The nanobody in this run covered a mostly helical patch on a DUF86 domain-containing protein from Cruoricaptor ignavus, a surface mixing aromatic side chains with polar and charged ones. All structures were computer models, and every binding outcome was predicted from them rather than measured.

Target sequence: MKPEDEARLQHILDSADKILEIYSEVDFRKFSEDWRSQDLMIRHFEIIGEAAKHLSEELRNEYDDVEWRAVMGMRNLLIHQYFEVDVATVWNTVSWDLKPFKQKIEGILAKENKA

Starting nanobody: QVQLQESGGGLVQPGGSLRLSCAASGTDAFKDPAGWYRQAPGKERELVASIYDDDTTIYAESVEGRFTISRDNVKNTLYLQMNSLKPEDTAMYYCRDNDDNSWGQGTQVTVSS

The predicted pose of the binder on its target:
């Protein structure tokens, strides 16, 4: 695995962990009223998407069980036109998708480090 | 492991109602969260409604006020009551449990005059 790909995967995990930390500290009602928590989650989702764009195509093709196109386009999913935050979609993305995604990234690192 | 089976779809006129059901096999179905997704032809799959363990419900803006998600923990069944249906609600509807990474076959809802 290229050193750059390993570093980008670590950045993805670091940002995923920060999103999950925020998620553990609030419920949806508090999250929906707190623009700071919203912006922090969205910021880290953007970091994840940007890091995924810079992964090599070789790595993305090898681990195609990850929906890389969706990951790289995540900002457009989470922000409506005129830059309004889709609070429900942000919360649902964390609740439904983030942990399984993190587990897949951890699996990539584990497999590549054993090779 | 949970298996999910959607039912209740069909053809209805605009303004009509349908109630979708999602039966789960197993005793730990519908963990936090459970929900309904839909996918119209040529469009991305979108989350329609979620229900969480504390009974918090979250709806897509396009369906809020018209759709109601609920569950019956005794029957292990998730419901989506759809009222005031519009042509844009036409889609294949899927239920999803957080622990299930696969999608069922879905149930078709078609709203057409």
């Amino acid at each position: 695995m290229k050193p750059e790909d390993e570093a980008r995967l670590q950045h993805i995990l670091d940002s995923a962990d920060k999103i999950l930390e925020i998620y553990s500290e609030v419920d949806f009602r508090k999250f929906s009223e707190d623009w700071r928590s919203q912006d922090l989650m969205i910021r880290h989702f953007e970091i994840i998407g940007e890091a995924a764009k810079h992964l090599s195509e070789e790595l993305r093709n090898e681990y195609d069980d990850v929906e890389w196109r969706a990951v790289m386009g995540m900002r457009n999913l989470l922000i409506h036109q005129y830059f309004e935050v889709d609070v429900a979609t942000v919360w649902n993305t964390v609740s439904w998708d983030l942990k399984p995604f993190k587990q897949k990234i951890e699996g990539i690192l584990a497999k590549e480090n054993k090779a | 492991q949970v298996q999910l089976q959607e039912s209740g779809g069909g053809l209805v006129q605009p303004g009509g109602s349908l109630r979708l059901s999602c039966a789960a096999s197993g005793t730990d179905a519908f963990k936090d969260p459970a929900g309904w997704y839909r996918q119209a032809p040529g469009k991305e799959r979108e989350l329609v409604a979620s229900i969480y363990d504390d009974d918090t419900t979250i709806y897509a803006e396009s369906v809020e006020g018209r759709f109601t998600i609920s569950r019956d923990n005794v029957k292990n069944t998730l419901y989506l009551q759809m009222n005031s249906l519009k042509p844009e609600d036409t889609a294949m509807y899927y239920c999803r449990d957080n622990d299930d990474n696969s999608w069922g076959q879905g149930t078709q809802v078609t709203v057409s005059s």

Numbering runs sequentially along each chain, not by an antibody scheme, and residues belong to the binder unless marked as the target's. Each round was built on and compared with the reference, the best design up to then.

Round 1 tried K31->E + I58->L + N98->G. K31 in CDR1 had no steady partner, I58 in CDR2 rested on target F28 and A88, and N98 in CDR3 lay against target W96. The variant was predicted to bind more weakly. It had no reliable pose, and the loss could not be pinned on any single swap.

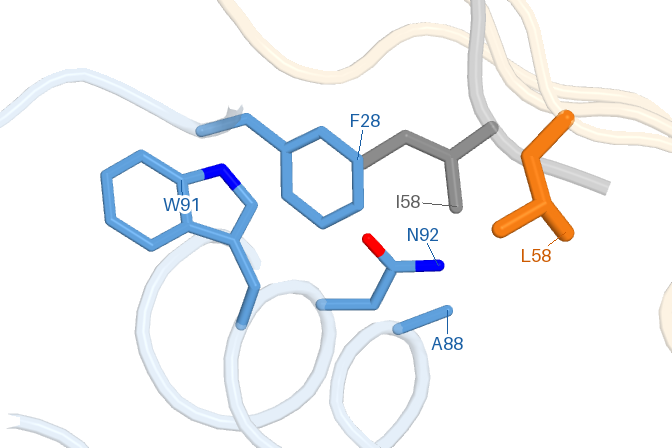
I58->L beside target F28, A88, W91 and N92, with the old side chain gray, the new one orange and target residues blue. Only one of the repeated predictions is pictured each time, with dashes for its possible hydrogen bonds; the description keeps to bonds found in a majority of the models.

Round 2 combined P33->V + N98->D + D100->Y. P33 in CDR1 sat on target S95 and W96, N98 shared that tryptophan, and D100 in CDR3 made no lasting contact. Weaker binding was predicted, again without a trustworthy pose. Two neighbours of the tryptophan had changed together, leaving the cause unclear.

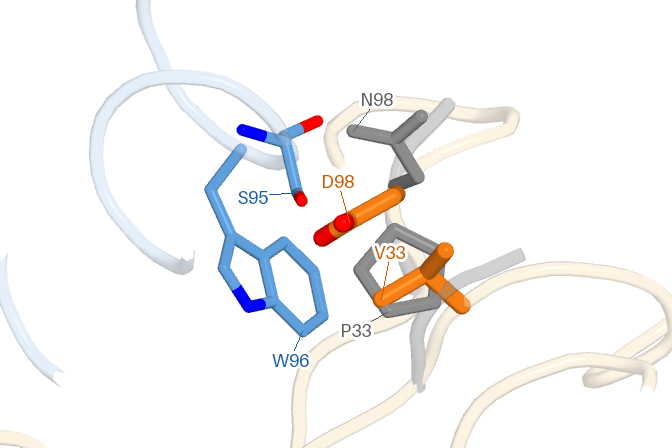
P33->V + N98->D overlaid on the reference pose, near target S95 and W96.

Round 3 made one swap, T56->S, at a CDR2 residue touching target F28. This design was predicted to bind more tightly and became the reference. Serine kept the contact, while nearby D54 began to lean on target R29 and hydrogen-bond to it through its own backbone. Removing threonine's methyl group may have let the loop settle closer.

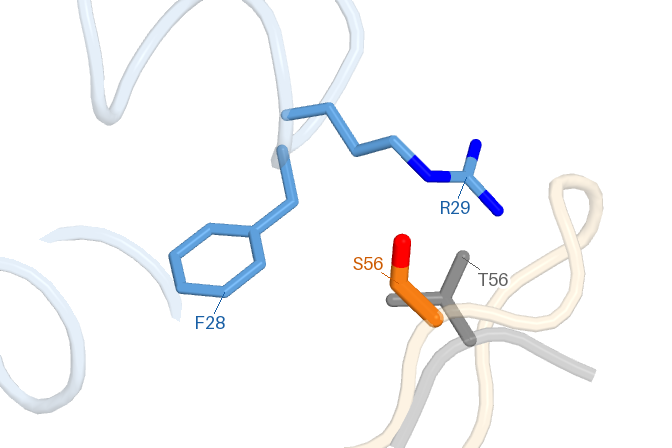
T56->S with target F28 and R29.

In round 4 came P33->V + D97->N + D99->S. P33 lay on target S95 and W96, while in CDR3, D97 grazed target W96 and D99 had no regular partner. The prediction was for weaker binding. No dependable pose emerged to show whether the valine or the loss of two negative charges was responsible.

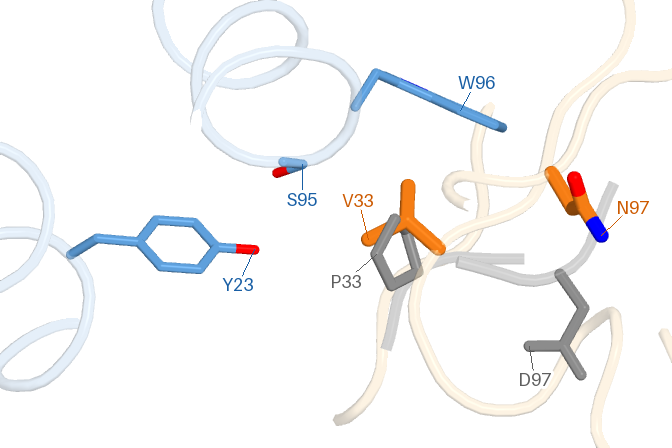
P33->V + D97->N near target Y23, S95 and W96.

Round 5 tested P33->L + S56->A + N98->K. P33 contacted target S95 and W96, S56 touched target F28, and N98 both lay on target W96 and hydrogen-bonded to the backbone of target S95. Predicted binding was about unchanged, so the reference stayed. Leucine kept proline's partners, but alanine left target F28, lysine only brushed its neighbours, and D54 lost its new contacts with target R29. Gains and losses may have cancelled.

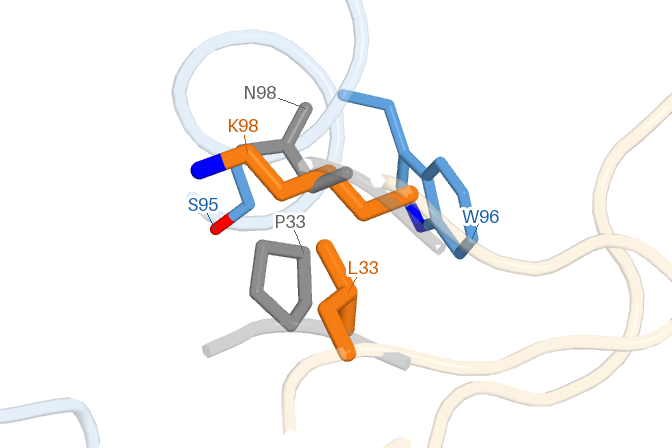
P33->L + N98->K against target S95 and W96.

Round 6 isolated N98->G, removing the side chain from the residue that met target W96 and the backbone of target S95. It was predicted to bind more weakly, and its pose was uncertain. With proline at 33, asparagine probably helped hold CDR3 in place.

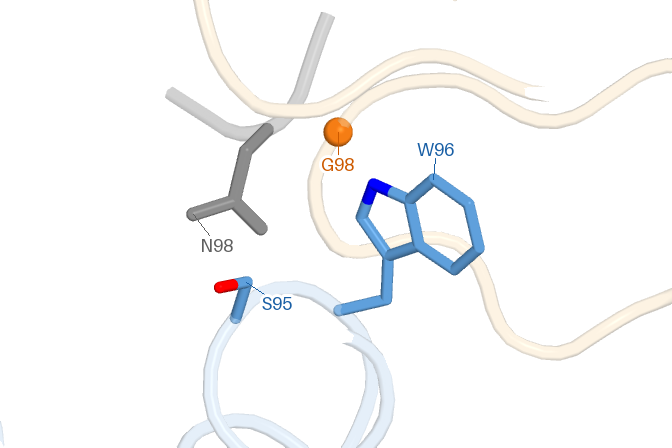
N98->G beside target S95 and W96.

Round 7 brought together P33->V + N98->G + N101->D. P33 and N98 both met target S95 and W96, and N101 in CDR3 skimmed target P100. Tighter binding was predicted, and all three swaps were carried forward. Valine kept proline's partners, glycine hardly reached target W96, and aspartate still skimmed target P100. D32 in CDR1 gained packing and a hydrogen bond with target Y23, although D54 stopped leaning on target R29. Since the valine and glycine had each appeared in weaker variants, the benefit seemed to depend on the combination or on D101, which was not introduced alone.

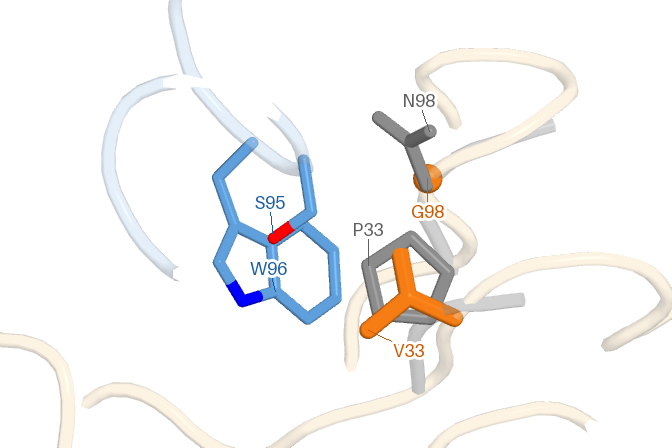
P33->V + N98->G at target S95 and W96.

Round 8 lengthened the residue lying on target S95 and W96 by one carbon, with V33->I. The result was predicted to bind much more weakly. Isoleucine reached the same partners, but D32 lost target Y23, and S50 in CDR2 no longer pressed on target W96. Leucine had been tolerated in a different background, so shape or context probably mattered more than size alone.

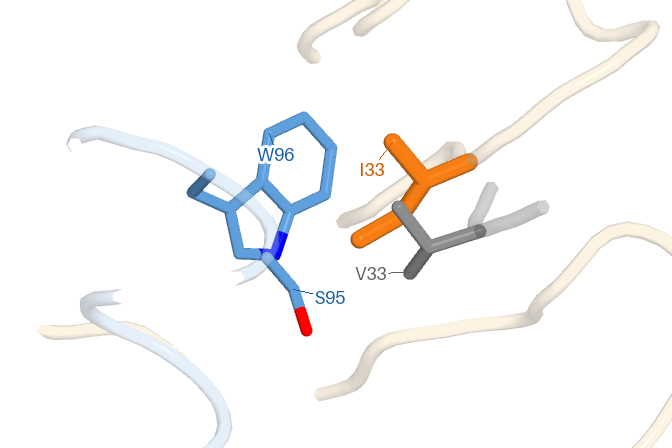
V33->I against target S95 and W96.

Round 9 altered CDR2 with Y52->A + D54->Y + I58->A. Y52 lay on target W91 and S95 and hydrogen-bonded to target N92 and S95. D54 sat by target D27 and formed a salt bridge with target R29, while I58 covered target F28, A88, W91 and N92. Predicted binding was far weaker, with no credible pose. Stripping two large side chains and a charge pair at once likely removed too much, though their shares could not be separated.

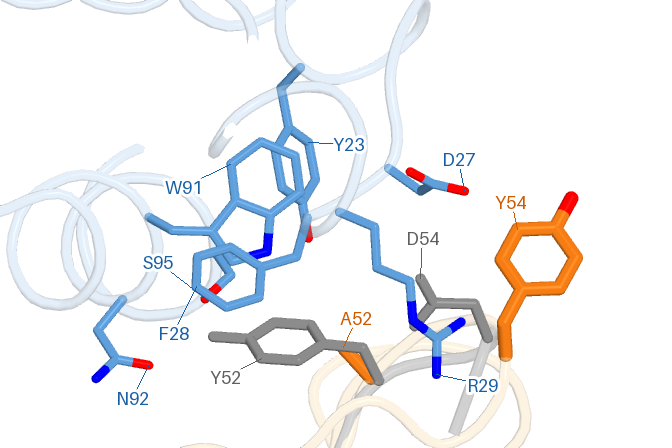
Y52->A + D54->Y overlaid on the reference pose, with target D27, F28, R29, W91, N92 and S95.

Round 10 tried D97->E, where the aspartate only grazed target W96. Much weaker binding was predicted. Glutamate grazed the same residue, and S50 lost its packing there. That small change hardly explained so large a drop, but the shorter side chain may have been supporting the shape of CDR3.

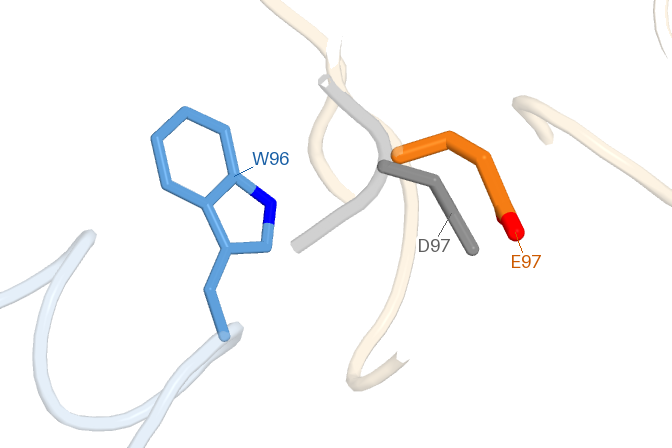
D97->E near target W96, with the old binder overlaid on the new pose.

Round 11 introduced G35->R + S50->T + G98->K. G35 in CDR1 and G98 were just within reach of target W96, while S50 pressed on it and hydrogen-bonded to it and to target N92. This variant was predicted to bind far more weakly and could not be placed with confidence. All three swaps added bulk around one tryptophan, so crowding was a plausible cause.

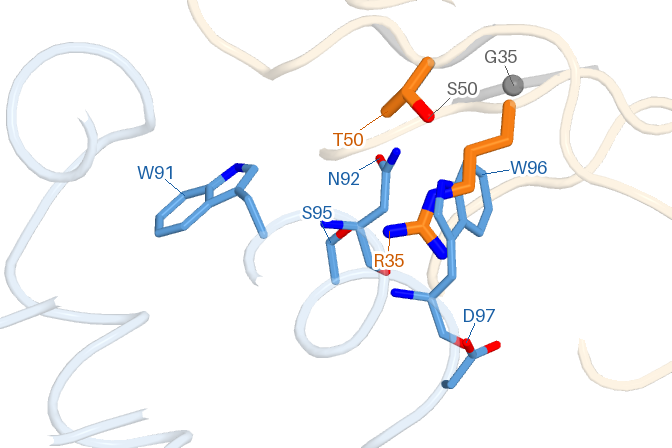
S50->T + G35->R overlaid on the reference pose, with target W91, N92, S95, W96 and D97.

Round 12 made I58->T at the residue spanning target F28, A88, W91 and N92. The design was predicted to bind more tightly and took over as the reference. Threonine retained only target F28 and A88, but Y52 now reached target F28, and D54 hydrogen-bonded to the backbone of target F28 and R29. D32 gave up target Y23, and S50 its packing on target W96. A smaller, still branched side chain may have let CDR2 seat better. The same D32 and S50 contacts had vanished in round 8, so their loss alone probably did not explain that drop.

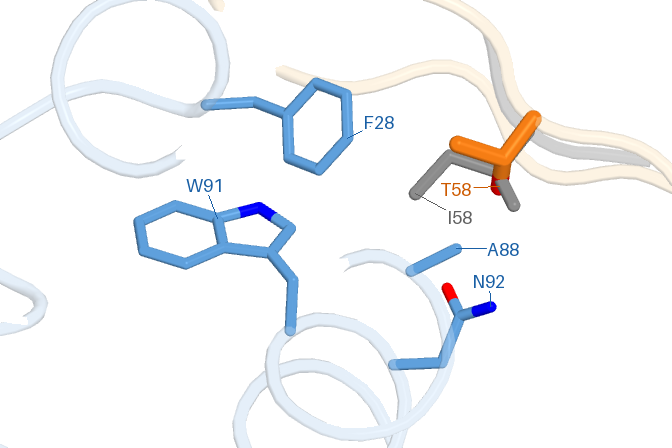
I58->T with target F28, A88, W91 and N92.

Round 13 tested D28->N, at a CDR1 position with no steady target contact. Binding was predicted to be much the same, and the swap was not kept. Asparagine found no partner either, suggesting that this charge mattered little.

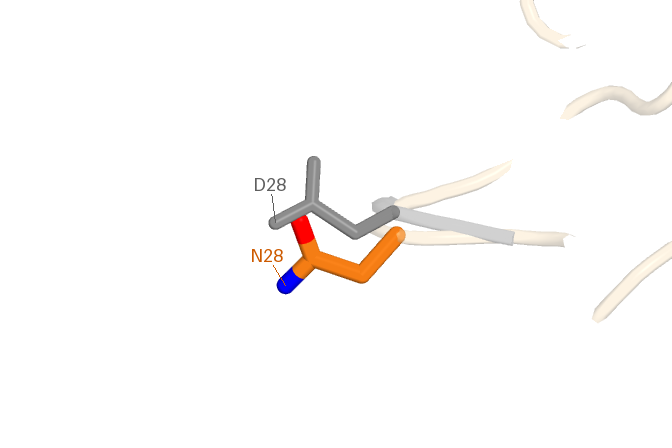
D28->N, with no target residue close enough to be drawn.

Round 14 tried D54->L. The aspartate lay against the like-charged target D27, but also paired with target R29 and hydrogen-bonded to the backbone of target F28 and R29. Far weaker binding was predicted. Leucine merely brushed target D27 and could make neither the salt bridge nor side-chain hydrogen bonds. Those interactions apparently outweighed any repulsion between the two acids.

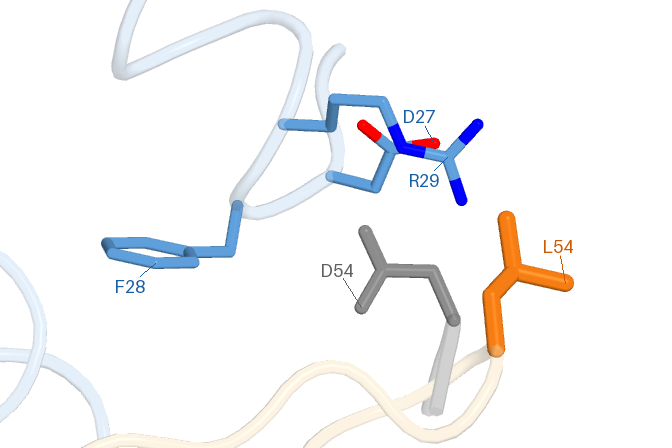
D54->L beside target D27, F28 and R29.

Round 15 made D97->N on its own, at the residue grazing target W96. The variant was predicted to bind much more weakly, with no reliable pose. Glutamate had preserved the charge and asparagine the size, yet neither substituted well, so the loop seemed to need both. This swap could also have contributed to the loss in round 4.

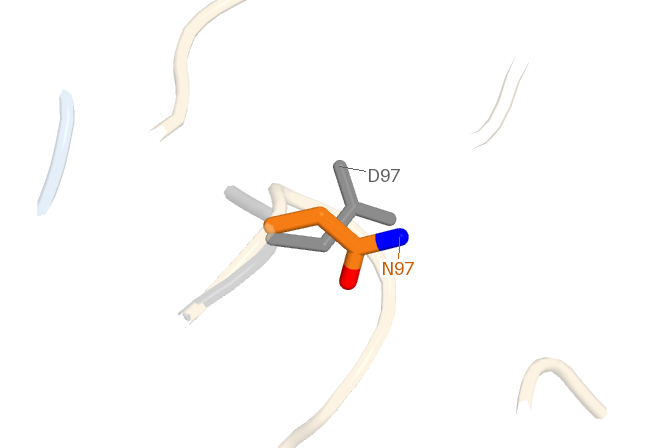
D97->N overlaid on the reference pose, with no target residue close enough to be drawn.

Round 16 tested D101->L, where the aspartate skimmed target P100. Predicted binding became far weaker, and no convincing pose was found. So light a contact did not explain this, though CDR3 may have needed a small polar residue here.

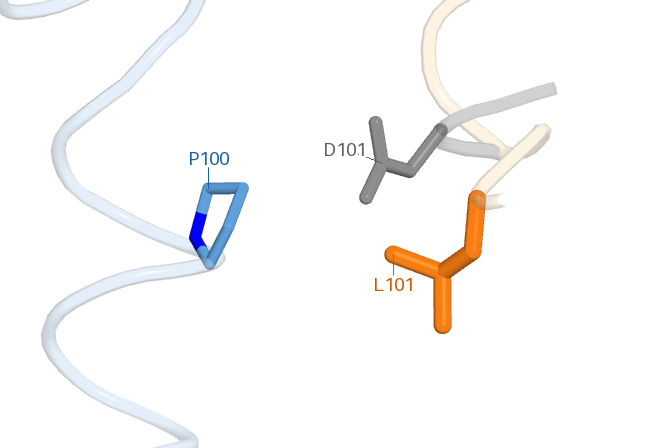
D101->L overlaid on the reference pose, near target P100.

Round 17 tried G35->S, at the glycine just touching target W96. It was predicted to bind much more weakly and lacked a dependable pose. As with the arginine in round 11, there may have been no room for a side chain, or the fold may have depended on glycine.

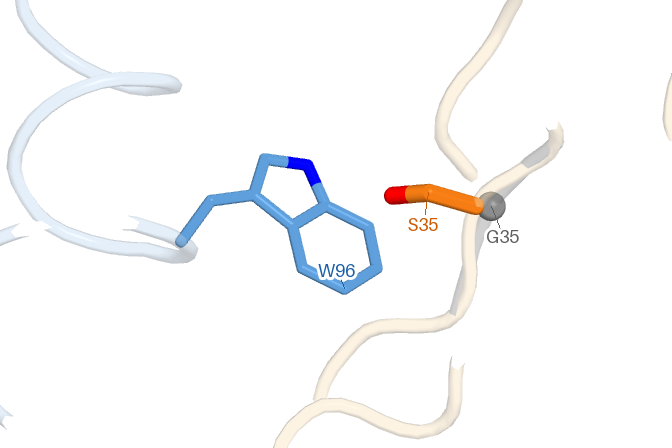
G35->S overlaid on the reference pose, near target W96.

The best design was the one from round 12, carrying P33->V + T56->S + I58->T + N98->G + N101->D. It had a confidently modelled interface and was predicted to bind far more tightly than the start.

Final nanobody: QVQLQESGGGLVQPGGSLRLSCAASGTDAFKDVAGWYRQAPGKERELVASIYDDDSTTYAESVEGRFTISRDNVKNTLYLQMNSLKPEDTAMYYCRDGDDDSWGQGTQVTVSS

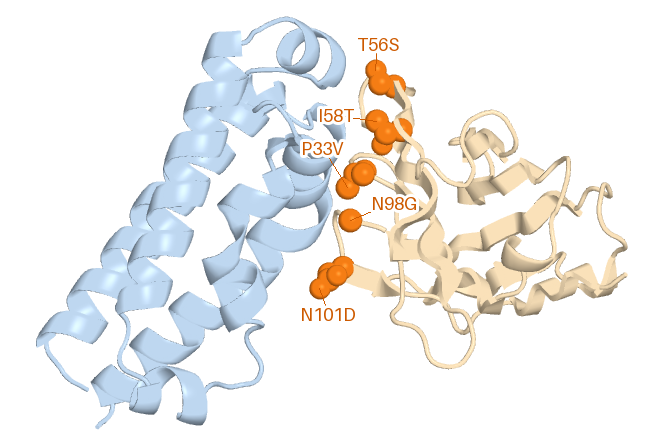
The whole final complex, with the target pale blue, the binder pale orange and side chains that differ from the start as orange spheres.

For this target, the predictions favored a close fit around its W96, supplied by V33, framework L47 and R96 in CDR3, with R96 also hydrogen-bonding to that residue's backbone. Small, polar S50 bonded to target N92 and W96, and aromatic Y52 lay on target F28 and W91 while bonding to target N92. Of these, only position 33 was varied alone. The predictions also favored an aspartate at 54 for target R29 and the adjoining backbone, and small hydroxyl side chains at 56 and 58 against target F28.

Despite their light contacts, G35, D97 and D101 looked worth keeping, while G98 was favored only alongside V33 and D101. The changes the models argued against were extra bulk near target W96, including isoleucine at 33, leucine in place of the aspartates at 54 or 101, and even conservative replacements at 97.